Fitting a nanobody to a DUF2325 domain

An arginine sits on a helix of the DUF2325 domain-containing protein from Flexistipes, surrounded by lysines. Just beyond it, the helix gives way to a short loop and a strand. This positively charged patch was the site for a designed nanobody. No assay was run: every structure and every effect on binding here is a model's prediction.

The target, possibly one domain of a longer protein: MNVYILGGLKRLEKEYKKVGRKHGCKTRVLNTHCTNCNKCLKDSDAVIFMVDNASHKMVQSAKQTCKKNNIPMIFTDKASVNSLDSLISCMASRKNNPAACSI

The starting nanobody: QVQLVESGGGLVQAGGSLRLSCAASGFTDNDYTAYWYRQAPGKEREWVAAIGTDGNITRYADSVKGRFTISRDNAKNTVYLQMNSLKPEDTAVYYCNVDGMNEYGEEENYWGQGTQVTVSA

The two are predicted to dock like this:
Amino acid sequence: MNVYILGGLKRLEKEYKKVGRKHGCKTRVLNTHCTNCNKCLKDSDAVIFMVDNASHKMVQSAKQTCKKNNIPMIFTDKASVNSLDSLISCMASRKNNPAACSI
Amino acid sequence: QVQLVESGGGLVQAGGSLRLSCAASGFTDNDYTAYWYRQAPGKEREWVAAIGTDGNITRYADSVKGRFTISRDNAKNTVYLQMNSLKPEDTAVYYCNVDGMNEYGEEENYWGQGTQVTVSA
């Protein structure tokens, strides 16, 4: 299961990936300088948008890619490791509607 | 230095069982996610199962659910795949794959060399 995190706090990237490893997920953290987000995201099982810590342009591009490829989108204004742990747990329990785990 | 060594493959008749092992070394603690993949001749490598760092969260491909069980023994740094009710279509090279931290604190993906599983009709 591939999960991309768009945005977040750069100092927490290792901790975000550690939470992913706890949940058995391949976790990628996408920086604001992705020139080919469509290629990176189209094989994702879900994308978590940490919107307060991501560029507006990158968020809009990734949303379009997720809509085109039917990839679940989870939005949060949180960037903490604890909030990510809760989001991934919610997504696992809501396989049919992981987007309901937003916020 | 991270090393993955698979074992337990072999030839078995349909309906039989095999247990694969993947010995992982070179990780700090047990902070790695483990996976099993397989590749049949002429096909792309496909994901089979995953297990989280403490062994509490497991995931399976639909084609193996109810027949295969992934587990881990963190005291031995070893990951297992118990394969029951084997079918000829399970014939493949099975690969251990892990995501974990290298000695420089960087997350890297590592692959074993694979172990052959052959299921005869």

Numbering runs sequentially along each chain, without an antibody scheme. Each step mutated the incumbent, the best design so far, and was compared with it.

The first step, D31N+Y32L+Y35N in CDR1, lowered predicted affinity. D31 had formed a salt bridge with the target's arginine, R21, and rested against K18, while the tyrosines only grazed its R21 and G24. The variant could not be placed reliably, and no single mutation could be blamed.

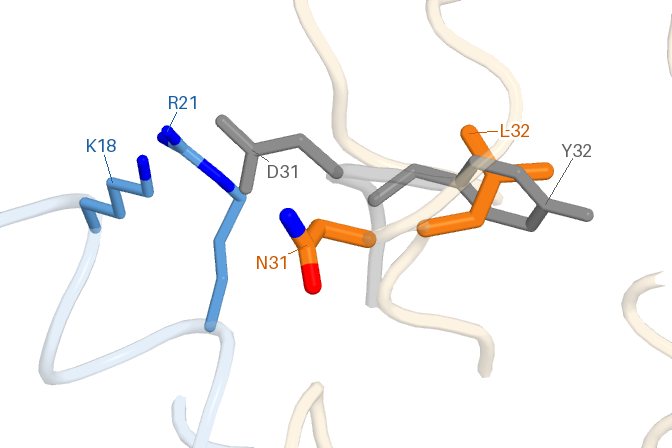
D31N and Y32L overlaid on the earlier pose near target K18 and R21, with old side chains gray, new ones orange and target residues blue. Each close-up shows one of several predicted models, with close polar atoms joined by dashes; some don't hold up in repeat predictions, and the text doesn't count them.

With T33D, also in CDR1, modelled binding worsened and the pose became uncertain. The threonine had hydrogen-bonded to the backbone of target R21 and lain against G24. Even on a positive surface, a carboxylate may be unwelcome so close to backbone carbonyls.

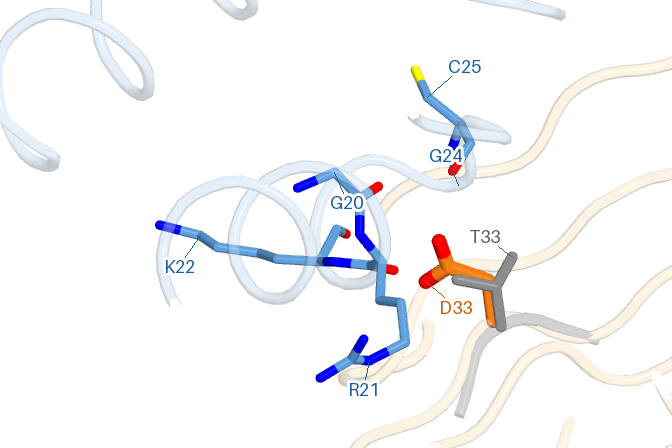
T33D overlaid on the earlier pose beside target R21, K22 and G24.

D31Y+G52S+T53G undermined the predicted interaction, leaving no dependable pose. Besides removing the D31 salt bridge, it altered CDR2, where G52 skimmed the target and T53 made a backbone-to-backbone hydrogen bond with R21 while leaning on R21 and K22. Any of the three could have mattered.

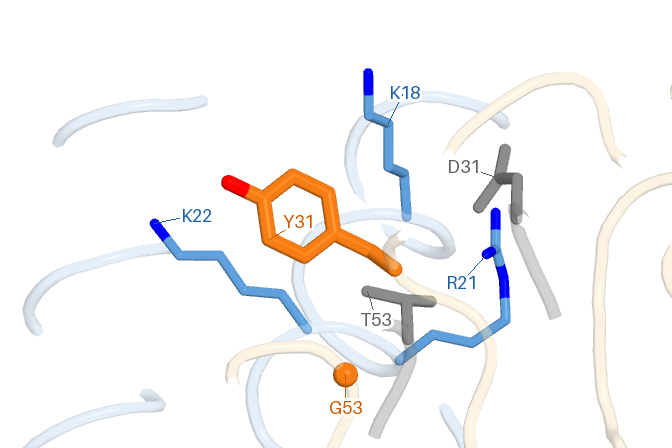
T53G and D31Y near target K18, R21 and K22.

Predicted affinity declined with E107L in CDR3. The glutamate had paired with target K17 and R21, which leucine cannot do. That lost attraction may explain why the model found no convincing placement.

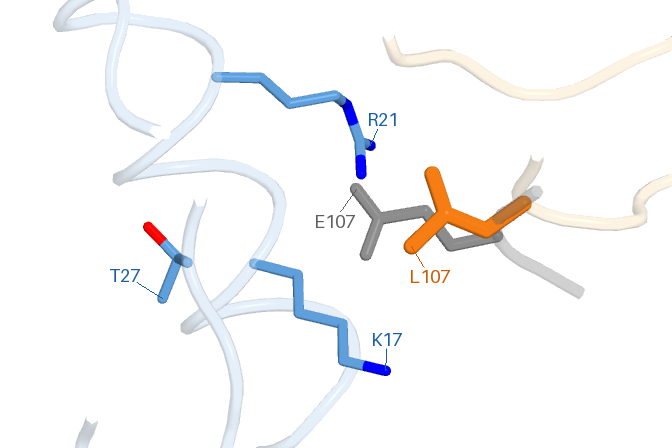
E107L beside target K17, R21 and T27.

For D31N alone, the computed verdict was weaker binding, with an unsettled pose. Asparagine keeps aspartate's shape but lacks its charge, so the salt bridge to target R21 seemed to matter in this design.

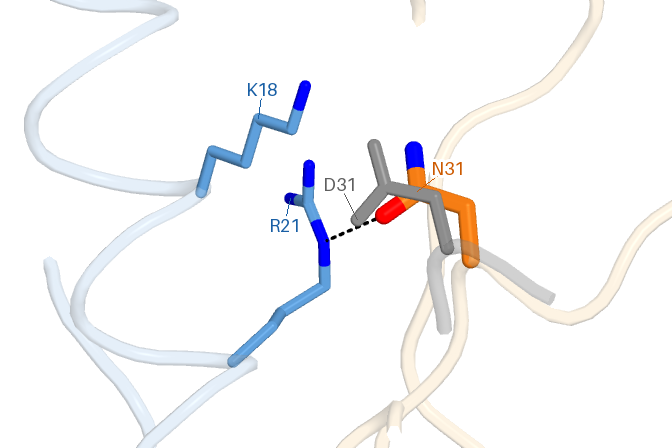
D31N beside target K18 and R21.

G55E+G100T+M101E reinforced the modelled interaction and became the incumbent. In CDR3, M101 had merely packed against target R21, whereas E101 formed a salt bridge with it. T100 only brushed R21, as the glycine had, and E55 in CDR2 made no lasting contact. Elsewhere, I57 settled against target K22, while the D31–K18 and T53–K22 packing and the E107–K17 salt bridge disappeared. The new charge pair is a plausible cause, though it was not isolated.

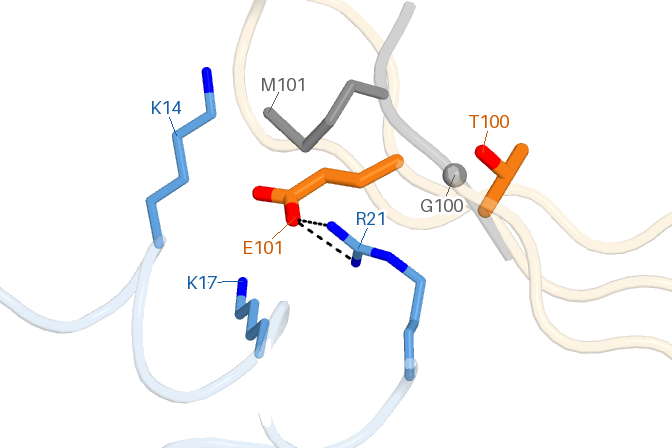
M101E and G100T near target K14, K17 and R21.

Expected affinity fell sharply with G52Y+T53M+E101D, and no reliable pose emerged. G52 lay close to target residues 21 to 24, T53 hydrogen-bonded to the backbone of R21 and K22, and E101 paired with R21. Crowding in CDR2 or the shorter reach of aspartate could each have contributed.

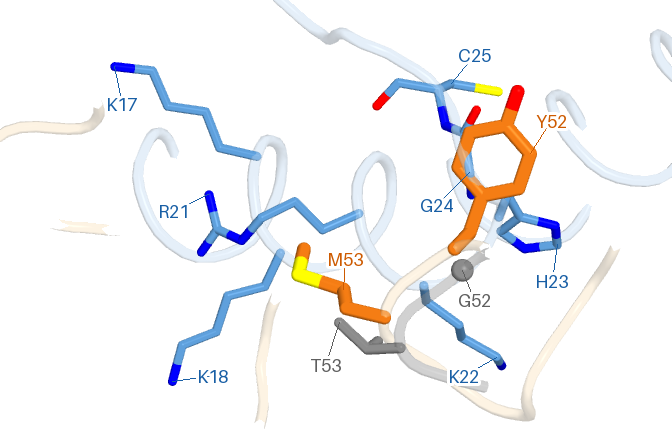
G52Y and T53M overlaid on the earlier pose along target R21 to G24.

T53I on its own made predicted binding far worse, with no secure placement. Isoleucine is branched like threonine, but larger and without a hydroxyl. The hydrogen bond to the backbone of target K22, or simply the snug fit against R21, probably depended on that small polar side chain.

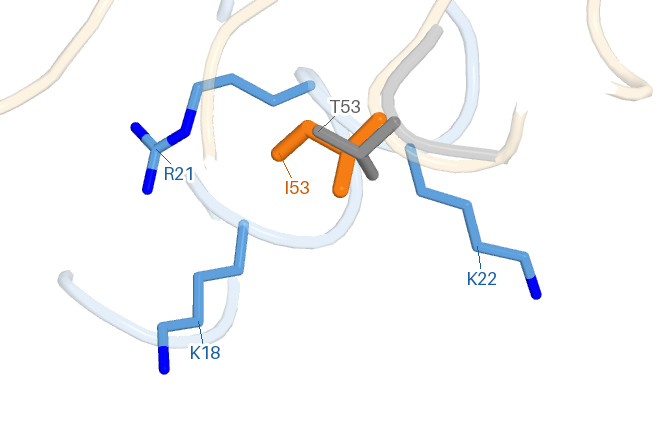
T53I overlaid on the earlier pose beside target K18, R21 and K22.

With E107H, the computed interaction weakened and the pose became doubtful. In the incumbent, E107 had shifted to a salt bridge with target R28. Histidine, like leucine, offers no negative charge, suggesting that an acid helps here even when its partner changes.

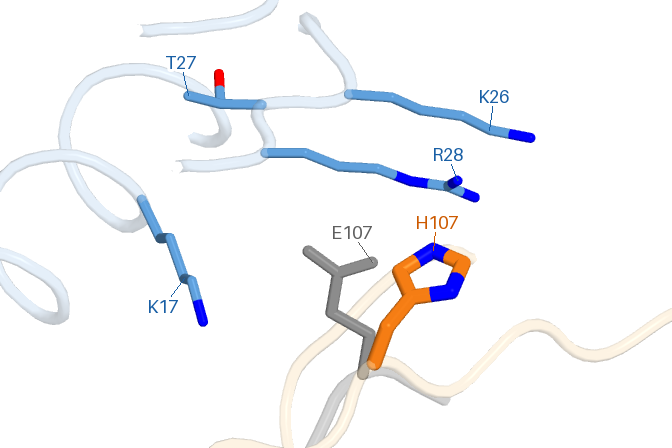
E107H near target K17, K26 and R28.

T33S raised predicted affinity and was carried forward. Serine packed against target R21, giving up threonine's hydrogen bond to that residue's backbone and its contact with G24. Meanwhile, the binder's Y35 came to rest on G24 and hydrogen-bonded to the backbone of C25, and framework Y37 met K26. Removing a methyl group may have let this face sit closer.

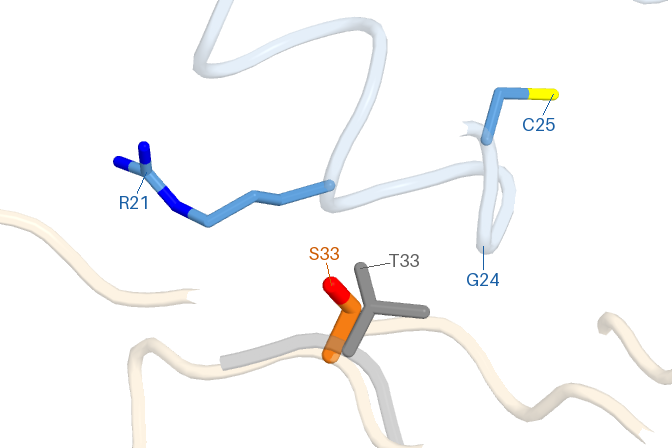
T33S beside target R21, G24 and C25.

Modelled binding was much poorer with A50Y in CDR2, which could not be positioned with confidence. The alanine had just touched target G24, so there was probably no room for an aromatic ring.

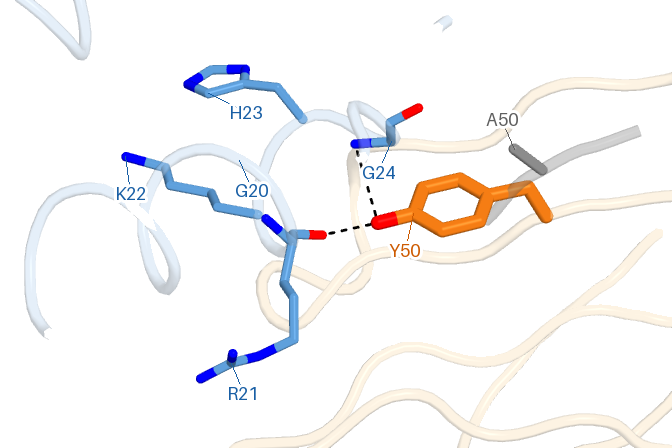
A50Y near target R21, H23 and G24.

G52N severely undermined the predicted interaction and left the pose unresolved. The glycine ran alongside target R21, K22, H23 and G24. Every variant with a side chain here had fared worse, and this single mutation suggested that the gap, or the shape of CDR2, suits glycine.

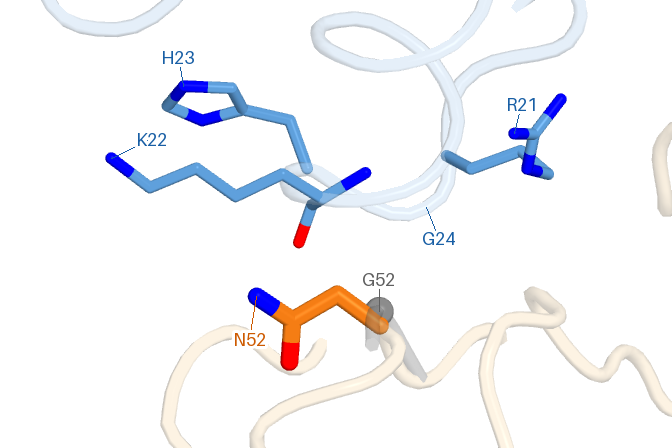
G52N overlaid on the earlier pose along target R21 to G24.

Computed affinity dropped steeply with Y35R. The tyrosine had lain across target G24 and K26 and hydrogen-bonded to the backbone of C25. Arginine kept only a hydrogen bond to the G24 backbone, and the binder's Y37 and N97 both lost K26. The missing ring and a positive charge near that lysine probably both hurt.

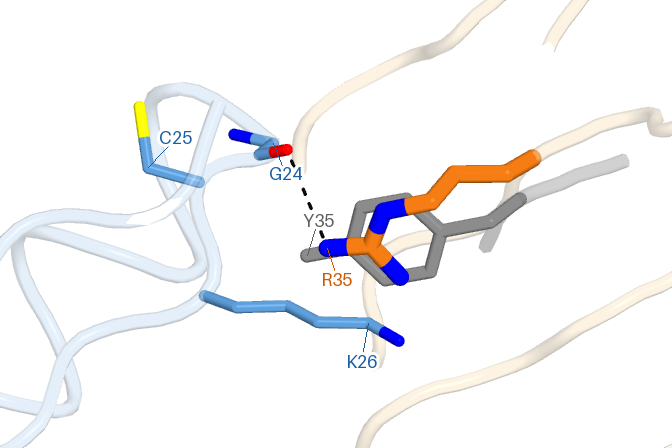
Y35R beside target G24, C25 and K26.

Under E101Q, predicted binding held about steady, and the incumbent stayed. Glutamine traded the salt bridge for a hydrogen bond and packing with target R21, and also bonded to the backbone of K14. The backbone of the binder's Y104 gained a hydrogen bond to K14 too. Neutral polar contacts apparently could stand in for the charge.

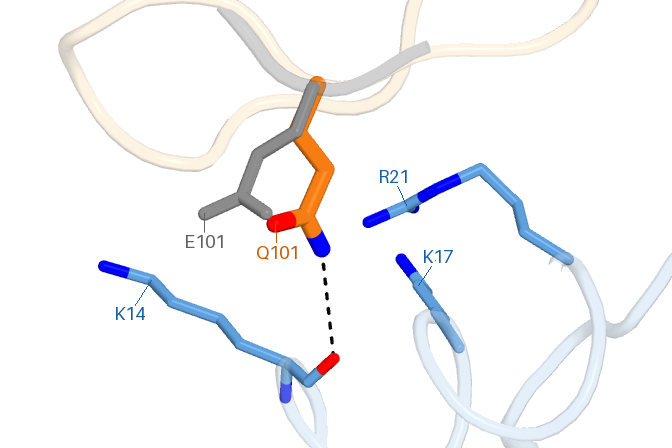
E101Q near target K14, K17 and R21.

D31L strengthened the modelled interaction and became the incumbent. The salt bridge with target R21 vanished and leucine made no persistent contact, while the binder's A50 now packed against G24. The contacts do not readily explain the gain, especially after D31N. Perhaps E101, acquired in between, had made this acid dispensable.

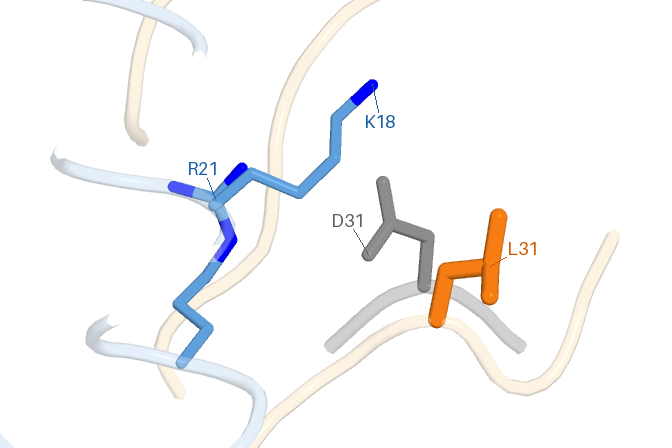
D31L beside target K18 and R21.

Y35H+N97D+Y104L reduced predicted affinity. In CDR3, D97 turned a hydrogen bond with target K26 into a salt bridge, but L104 lost the backbone hydrogen bond to K14. H35 still touched K26 yet let go of G24 and C25. The losses seemingly outweighed the new charge pair, though their shares are unknown.

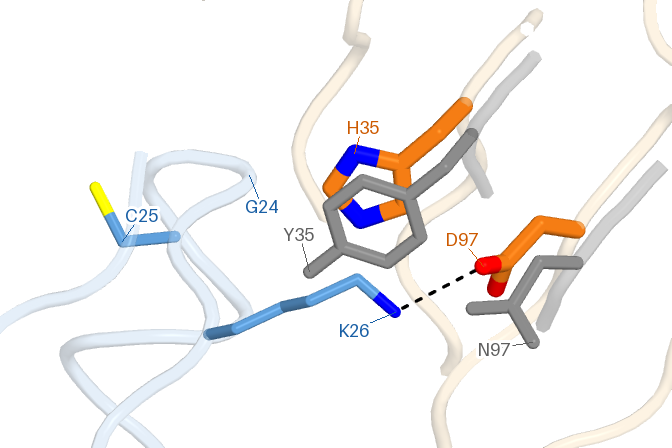
Y35H and N97D beside target G24, C25 and K26.

For S33G+R59K+Y104N, the computed verdict was far weaker binding, with no trustworthy pose. S33 had packed against target R21, R59 in CDR2 had hydrogen-bonded to the backbone of H23, and Y104 had engaged K14. With all three changed together, the cause remained open.

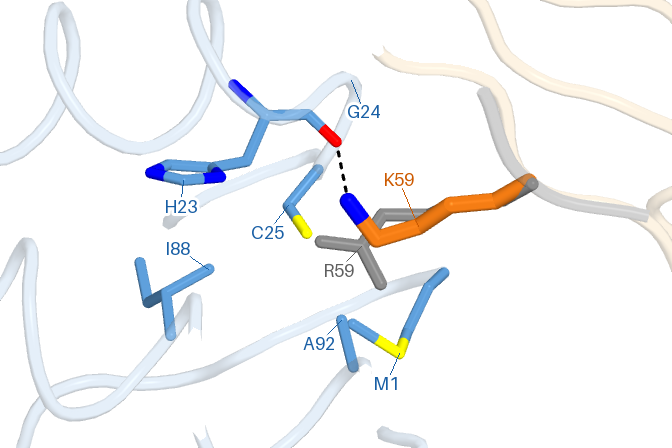
R59K near target H23, G24, I88 and A92.

The best design overall carried D31L+T33S+G55E+G100T+M101E. It was predicted to bind far better than the start, although its modelled interface was only moderately confident.

Its sequence: QVQLVESGGGLVQAGGSLRLSCAASGFTDNLYSAYWYRQAPGKEREWVAAIGTDENITRYADSVKGRFTISRDNAKNTVYLQMNSLKPEDTAVYYCNVDTENEYGEEENYWGQGTQVTVSA

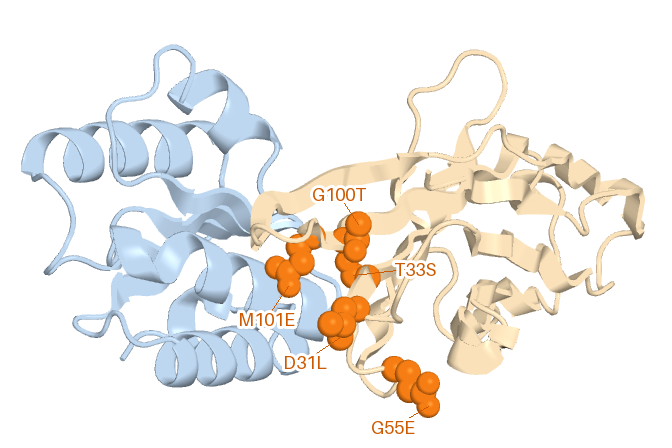
The final complex, with the target pale blue, the binder pale orange and the side chains that differ from the start as orange spheres.

On this target, the predictions favor a binder that surrounds R21 and fits closely along the backbone from there to K26. Long polar side chains suit the arginine: glutamate at binder position 107, and glutamate or glutamine at 101. Target K26 is held by the binder's D99, N97 and Y37, while Y35 spans G24 to K26. The binder's I57 and R59 cover K22 and H23, and the backbone of Y104 reaches K14, though these roles were not tested singly.

Where the chains come closest, the predictions favor small residues: serine at binder position 33, alanine at 50, glycine at 52 and threonine at 53. They argue against added bulk there, arginine at 35 and loss of the acid at 107. Nor does a positive target reward every acid, since aspartate was unfavorable at 33 and, in the improved design, leucine outdid it at 31.